# Fitting a minibinder to a Sulfuricurvum thioredoxin family protein

The site on this thioredoxin family protein from Sulfuricurvum sp. posed a problem of mixed chemistry. A nonpolar patch on a helix lay beside loops with few large side chains to grip, and both positive and negative charges lined the rim. A binder had to cover the nonpolar surface without stranding the polar groups around it.

Target sequence: MFKYFVGLVCGVSLFAANIEVTSYDNVKKAIKNSSKYSVVVLGNDPCPFCKITMESVKKLDQKYNEKAQFFYINLDFNEEARSDYSVFATPNVLFFSADGKLLEQKIGGLNEIGFAKKIDSFGSK

Starting minibinder, 64 residues: PDEARELLERFPDEEAVYILAKKFEDDAFEFREKYGGNDIKRLFDYLYEKYPDEVYELLKEALQ

Co-folded model of the target and the binder:
């Protein structure tokens, strides 16, 4: 029978980091109220590198959710974000500090290793 | 390269980009950073120069 668990990893799943698909308005609120770094993927469809970038976040060890929160914004439904960040090619990845300042806007997305290196650099002095 | 390119043309462009970039993630993202796009022909050339046998076999397997 189905249920959530046929052939499924058992009960408490050990997960990679999560990425929340949400709106630009929600991201602005979340970053303002955050005590974590924020990583925002700006993408659309079809976009193979957007897809791989999202998959890369999902491969990260779940410990990275302790350092950063991850969001995905579909620019086809969030045109203000496309304008605010001058997005001409997807994906873009935005990195925000815990106090809400934009640290970097990376054009072209990242793979798992790239995300891990960037996030590991957060909090380095 | 002619045989692998003929296999490549059997895929929709976005599918071909995904298949190649997924297999060769580090190099595909390096390509994006250097050349600023996802033109499937240029991505193919970039990866094929580095991994000709693997690119050919990947495309061949994906068509099966």
């Amino acid at each position: 029978m189905f249920k959530y668990f046929v052939g499924l990893v058992c009960g408490v799943s050990l997960f990679a980091a999560n990425i929340e698909v949400t709106s630009y308005d929600n991201v602005k609120k979340a970053i303002k109220n955050s005590s974590k770094y924020s990583v925002v993927v700006l993408g659309n469809d079809p976009c193979p590198f957007c897809k791989i970038t999202m998959e890369s976040v999902k491969k990260l060890d779940q410990k990275y959710n302790e350092k950063a929160q991850f969001f995905y914004i579909n620019l086809d439904f969030n045109e203000e974000a496309r304008s605010d960040y001058s997005v001409f090619a997807t994906p873009n990845v935005l990195f925000f500090s815990a106090d809400g300042k934009l640290l970097e806007q990376k054009i072209g997305g990242l793979n798992e290793i790239g995300f891990a290196k960037k996030i590991d650099s957060f909090g380095s002095k | 390269p002619d045989e692998a390119r003929e296999l490549l043309e059997r895929f929709p462009d976005e599918e071909a980009v995904y298949i190649l970039a997924k297999k060769f993630e580090d190099d595909a993202f390096e390509f994006r950073e250097k050349y600023g796009g996802n033109d499937i022909k240029r991505l193919f050339d970039y990866l094929y120069e580095k991994y000709p046998d693997e690119v050919y076999e990947l495309l061949k397997e994906a068509l099966q």

The target's helical patch comprised P48, F49 and I52, and the neighboring loops included A89 to P91 and G108 to N111. Its K51, E55, K59 and K106 supplied the charges. The binder met this surface with its second and third helices and the loop that followed them.

All structures and outcomes described here were computed, and no affinity was measured. Each mutant was made from the running best and compared with it.

## 1. R32W

Binder R32, in helix 3, lay against target F49 and G108 and hydrogen-bonded to the backbone of T90. With tryptophan in its place, the modelled interface improved, and R32W was carried forward. W32 gave up the hydrogen bond but kept both packing partners and added target A89 and I107. The broad, rigid indole probably covered this shallow surface better than a flexible, charged arginine.

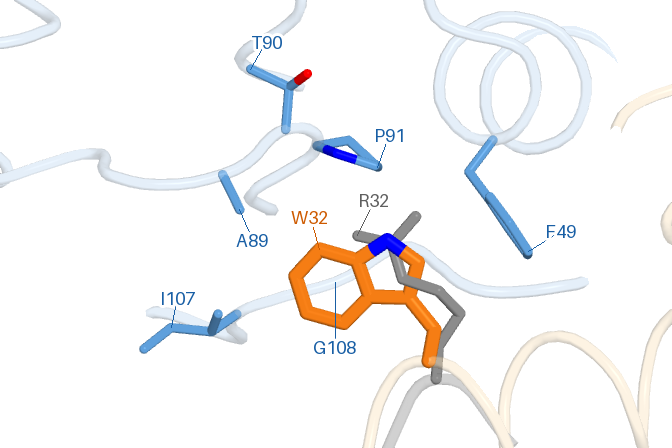
R32W, with the old side chain in gray, the new one in orange, and target F49, A89, T90, P91, I107 and G108 in blue. These views use one predicted model apiece and draw its polar contacts as dashes; the text goes by what most predictions agree on, which may be fewer bonds.

## 2. A28M

The methyl group of binder A28, a turn earlier in helix 3, rested on target F49. The methionine mutant ranked far worse and was dropped. It could not be placed reliably on the target, so its contacts were unknown. Alanine may already have filled the space beside the ring, leaving no room for a longer chain.

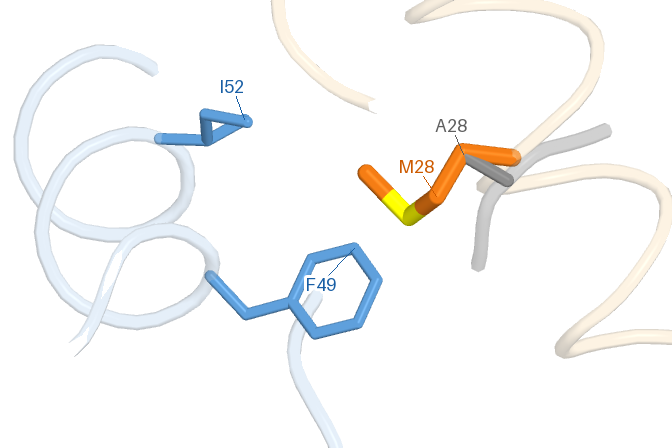
A28M beside target F49 and I52.

## 3. N38L

Binder N38 touched target F49 from the loop after helix 3. Leucine, similar in size but nonpolar, made the design much less likely to bind, by the model, and N38 stayed. No dependable complex emerged. Asparagine often supports turns through its backbone preferences and local hydrogen bonds, so leucine may have disturbed the loop despite its chemical match with an aromatic ring.

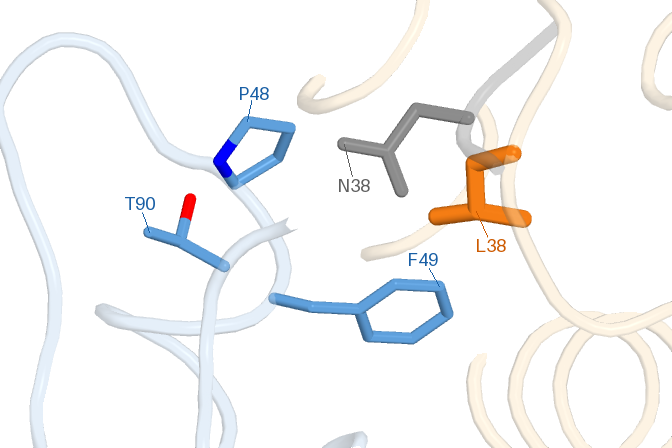
N38L with target P48, F49 and T90.

## 4. A28R

This substitution put a long, positively charged side chain where binder A28 met target F49. Predicted affinity decreased sharply, and the running best stood. The binder's position was too uncertain to assign contacts. Burying a charge could have been costly, but neutral methionine had also fared badly, which made excess size the simpler inference.

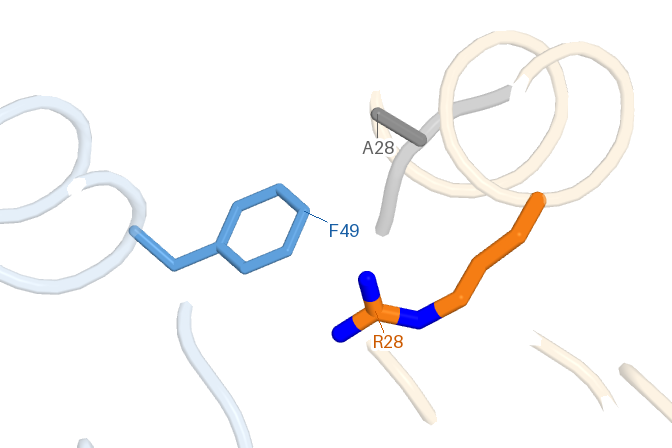
A28R next to target F49.

## 5. D26Y

Near the start of helix 3, binder D26 formed a hydrogen bond with target N111. Replacing it with tyrosine gave a mutant that ranked worse and was not kept. Y26 only grazed N111. The substitution apparently surrendered a useful polar contact without finding a surface for the ring to cover.

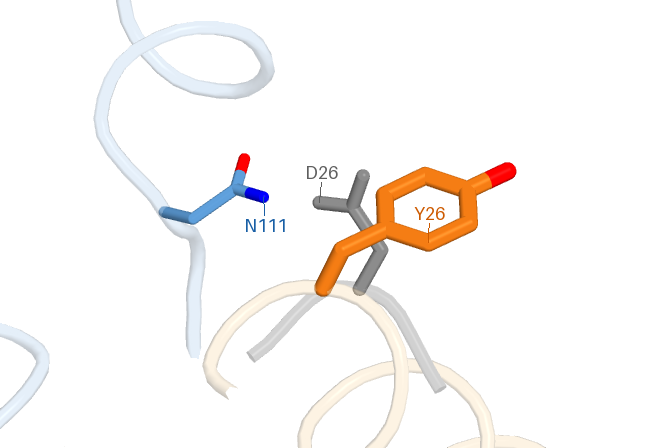
D26Y and target N111.

## 6. Y18D/E33Y

Binder Y18, in helix 2, lay across target K51, I52 and E55 and hydrogen-bonded to E55, while binder E33, in helix 3, formed a salt bridge with target K106. When they became aspartate and tyrosine, respectively, the modelled interface deteriorated severely, and neither substitution was retained.

The model gave no trustworthy bound arrangement. Y18D removed an aromatic surface and could have brought a negative charge near target E55, while E33Y removed the charge that had paired with K106. Either or both could have been responsible.

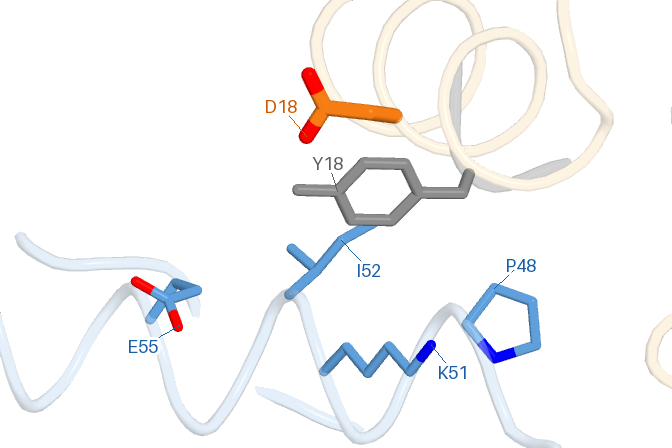
Y18D among target P48, K51, I52 and E55.

## 7. F29V

From helix 3, binder F29 spanned the target's helical patch at F49 and I52 and its loop at G109, L110 and N111. Shortening it to valine caused a large decrease in predicted affinity, so F29 remained. With no reliable placement to inspect, the likeliest explanation was reach: valine was nonpolar but probably too short to connect the two surfaces.

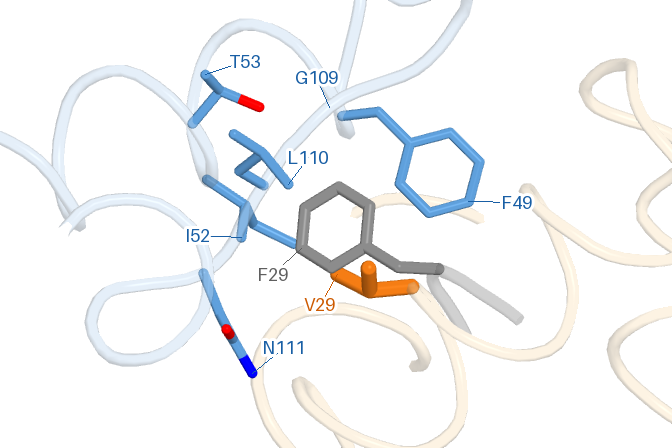
F29V with target F49, I52, T53, G109, L110 and N111.

## 8. V17Y/A21H

In helix 2, binder V17 contacted target P48 and F49, and binder A21 sat against F49 one turn along. Enlarging them to tyrosine and histidine left the mutant far less likely to bind, by the model, and the pair was discarded. How it would sit on the target was unresolved. The new rings may have crowded F49, although neither substitution was tested alone.

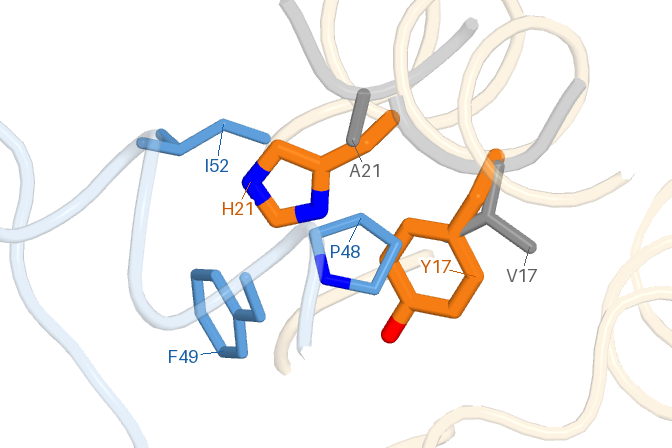
V17Y/A21H beside target P48, F49 and I52.

## 9. F29P

Proline replaced binder F29, the ring lying between the target's helix and its G109 to N111 loop. This mutant ranked far below the running best and was set aside. The prediction offered no credible contacts. Besides removing the ring, proline lacked the backbone NH needed for helical hydrogen bonding and may have distorted helix 3.

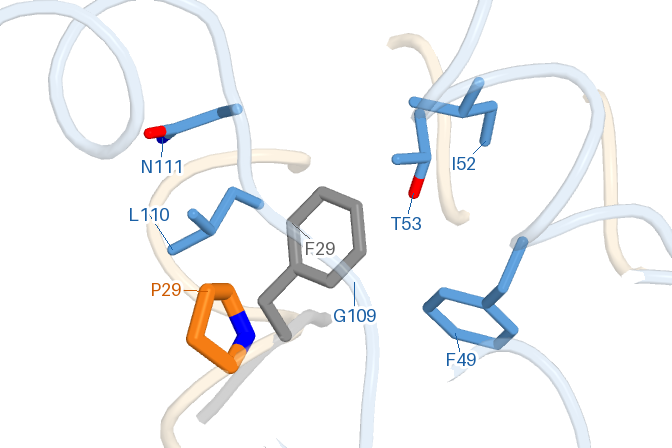
F29P laid onto the earlier design's pose, with target F49, I52, T53, G109, L110 and N111.

## 10. F29I

Isoleucine, one carbon larger than valine, was substituted where binder F29 met target F49, I52 and the adjacent loop. The modelled interface deteriorated greatly, and phenylalanine was kept. The binding geometry was again uncertain. Together with valine, this suggested that nonpolar character was insufficient without the ring's length and flat face, though both β-branched residues also suit helices less well.

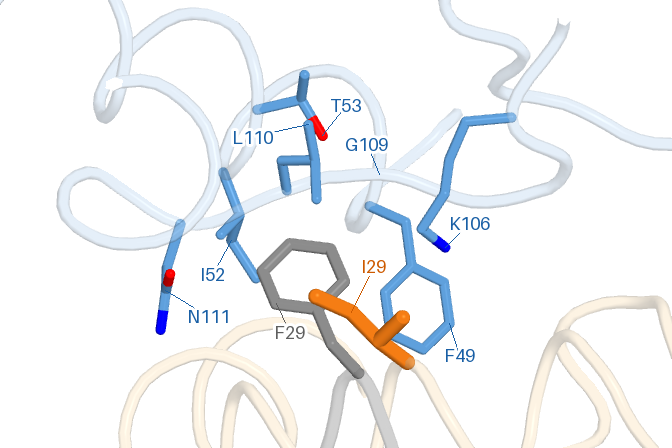
F29I among target F49, I52, T53, K106, G109, L110 and N111.

## 11. G36F

Binder G36, in the loop after helix 3, made only glancing contact with target A89. Predicted affinity fell steeply when it became phenylalanine, and the substitution was dropped. No well-defined complex showed where the ring went. Glycine can adopt backbone angles that strain other residues, so the cost may have arisen within the binder's own turn.

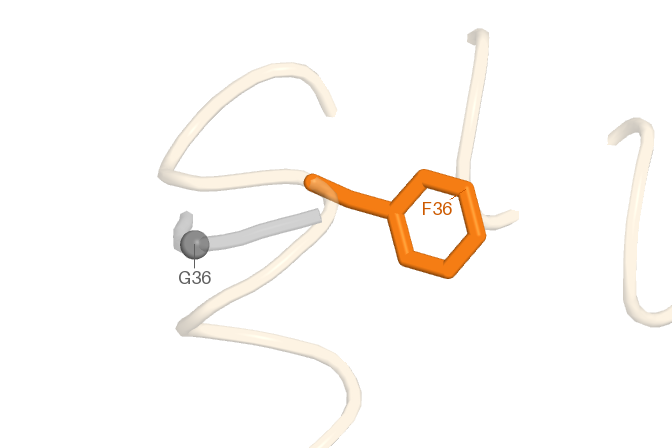
G36F laid onto the earlier design's pose, with no target residue near enough to be drawn.

## 12. V17T/D39N

Binder V17, against target P48 and F49, became the similarly shaped threonine, while binder D39, a loop residue with no persistent target contact, became asparagine. The pair ranked better and joined R32W in the running best.

T17 kept valine's partners, and N39 still made no lasting contact. Elsewhere, binder E14 lost its packing against target P48, and binder E25 lost its salt bridge with target K59. These contacts did not explain the gain, and neither substitution could be credited separately.

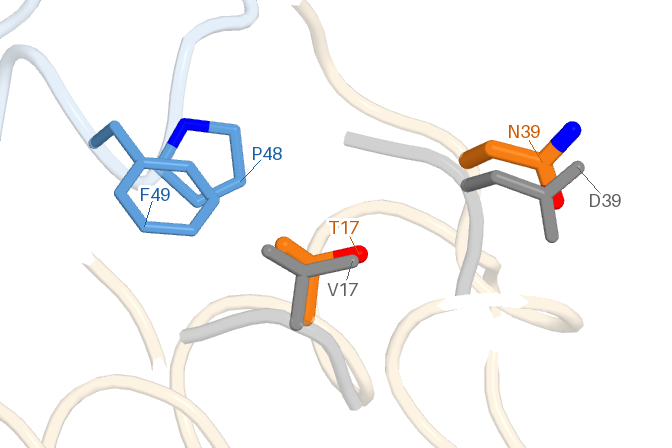
V17T/D39N with target P48 and F49.

## 13. K22H

Binder K22, in helix 2, leaned on target I52 and formed a salt bridge with E55, but also sat near the like charge of target K59. With histidine there, the design was less likely to bind, by the model, so lysine stayed. H22 merely brushed I52 and E55, although binder E14 regained contact with target P48. Losing lysine's reach and charge pairing probably outweighed any relief from repulsion.

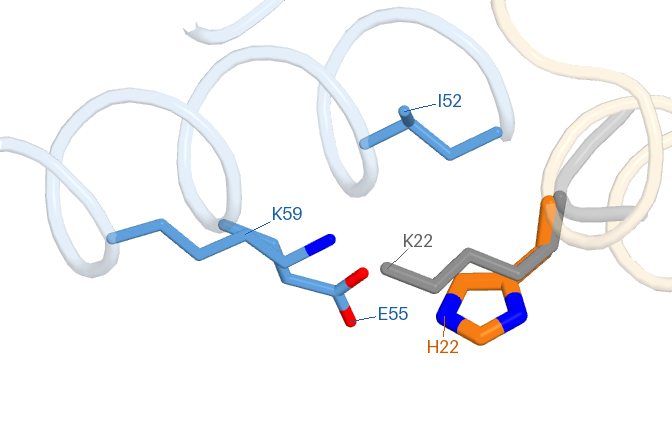
K22H near target I52, E55 and K59.

## 14. E14D

Binder E14, at the beginning of helix 2, rested against target P46. Shortening it to aspartate left predicted affinity about the same, and the running best kept E14. D14 touched both P46 and P48 of the target, and the salt bridge between binder E25 and target K59 returned. These peripheral contacts seemed to add little, consistent with their loss in the better-ranked V17T/D39N mutant.

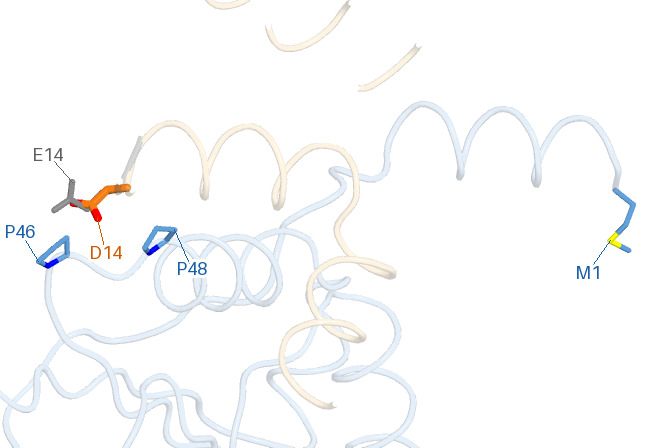
E14D with target M1, P46 and P48.

## 15. E33D

The same shortening was applied in helix 3 to binder E33, the salt-bridge partner of target K106. Predicted affinity increased, and E33D was carried forward. D33 kept that salt bridge, so no new contact accounted for the difference. A shorter side chain may have held the charge in place with less loss of flexibility.

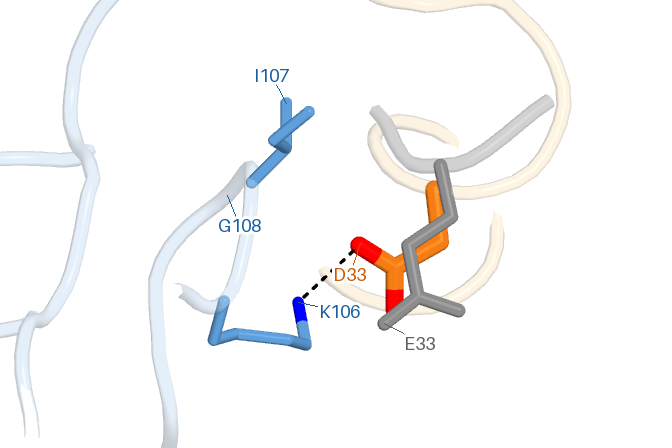
E33D beside target K106, I107 and G108.

## 16. K22Y/N38M

Tyrosine replaced binder K22, which had touched target I52 and paired with E55, and methionine replaced binder N38 beside target F49. The result ranked far worse, and both were discarded. The model could not settle where the binder belonged. A lost salt bridge and a disturbed loop were both plausible, given K22H and N38L, but their shares could not be separated.

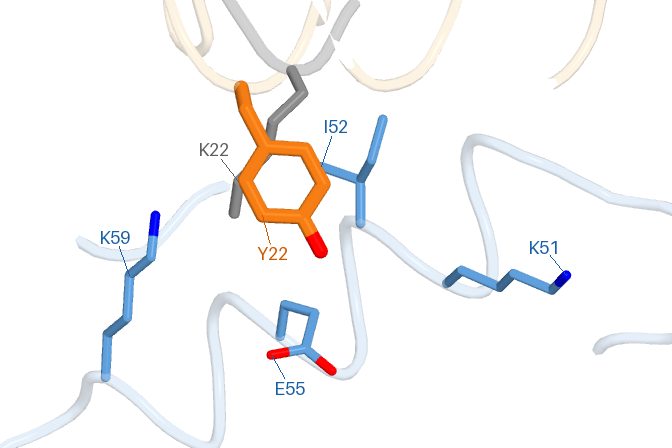
K22Y with target K51, I52, E55 and K59.

## 17. F29L/D33V

Binder F29, bridging the target's helix and loop, became leucine, and binder D33, paired with target K106, became valine. A large deterioration of the modelled interface followed, leaving the running best unchanged. No contacts could be read with confidence. Leucine suited a helix but lacked the ring, while valine could not form the salt bridge. Because they came together, leucine's own effect remained unknown.

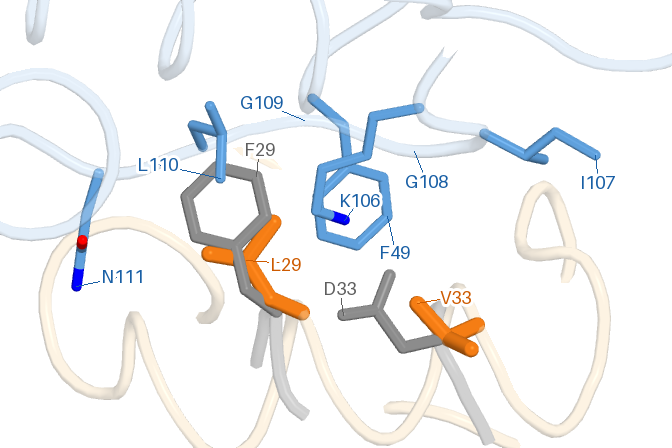
F29L/D33V with target F49 and the stretch from K106 to N111.

## The resulting design and what the target favored

The overall best was V17T/R32W/E33D/D39N. It ranked far better than the starting design, and its interface was predicted with confidence.

Final sequence: PDEARELLERFPDEEATYILAKKFEDDAFEFWDKYGGNNIKRLFDYLYEKYPDEVYELLKEALQ

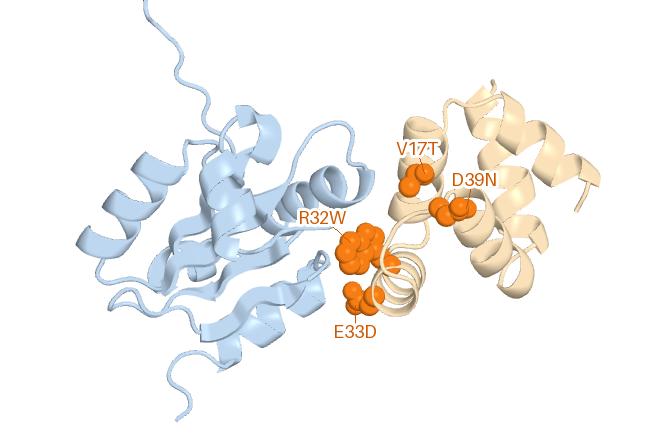
The whole final complex, with the target in pale blue, the binder in pale orange and the side chains that differ from the start as orange spheres.

The predictions favored a binder that enclosed target F49 with both large and small side chains. On helix 3, aromatic F29 and W32 linked that ring to the target's loops, while position 28 did best as alanine. On helix 2, compact T17 and A21 completed the enclosure, although the evidence there came only from paired substitutions, as it did for keeping Y18 across target K51, I52 and E55.

At the rim, the predictions favored matched polar partners: binder K22 for target E55, binder D26 for target N111, and aspartate over glutamate at binder position 33 for target K106. They disfavored bulk at position 28, rings at 17 and 21 together, smaller nonaromatic residues at 29, and the nonpolar replacements tried for binder loop residues G36 and N38. Added nonpolar surface helped the modelled interface only at position 32, where a long side chain had already lain against the target.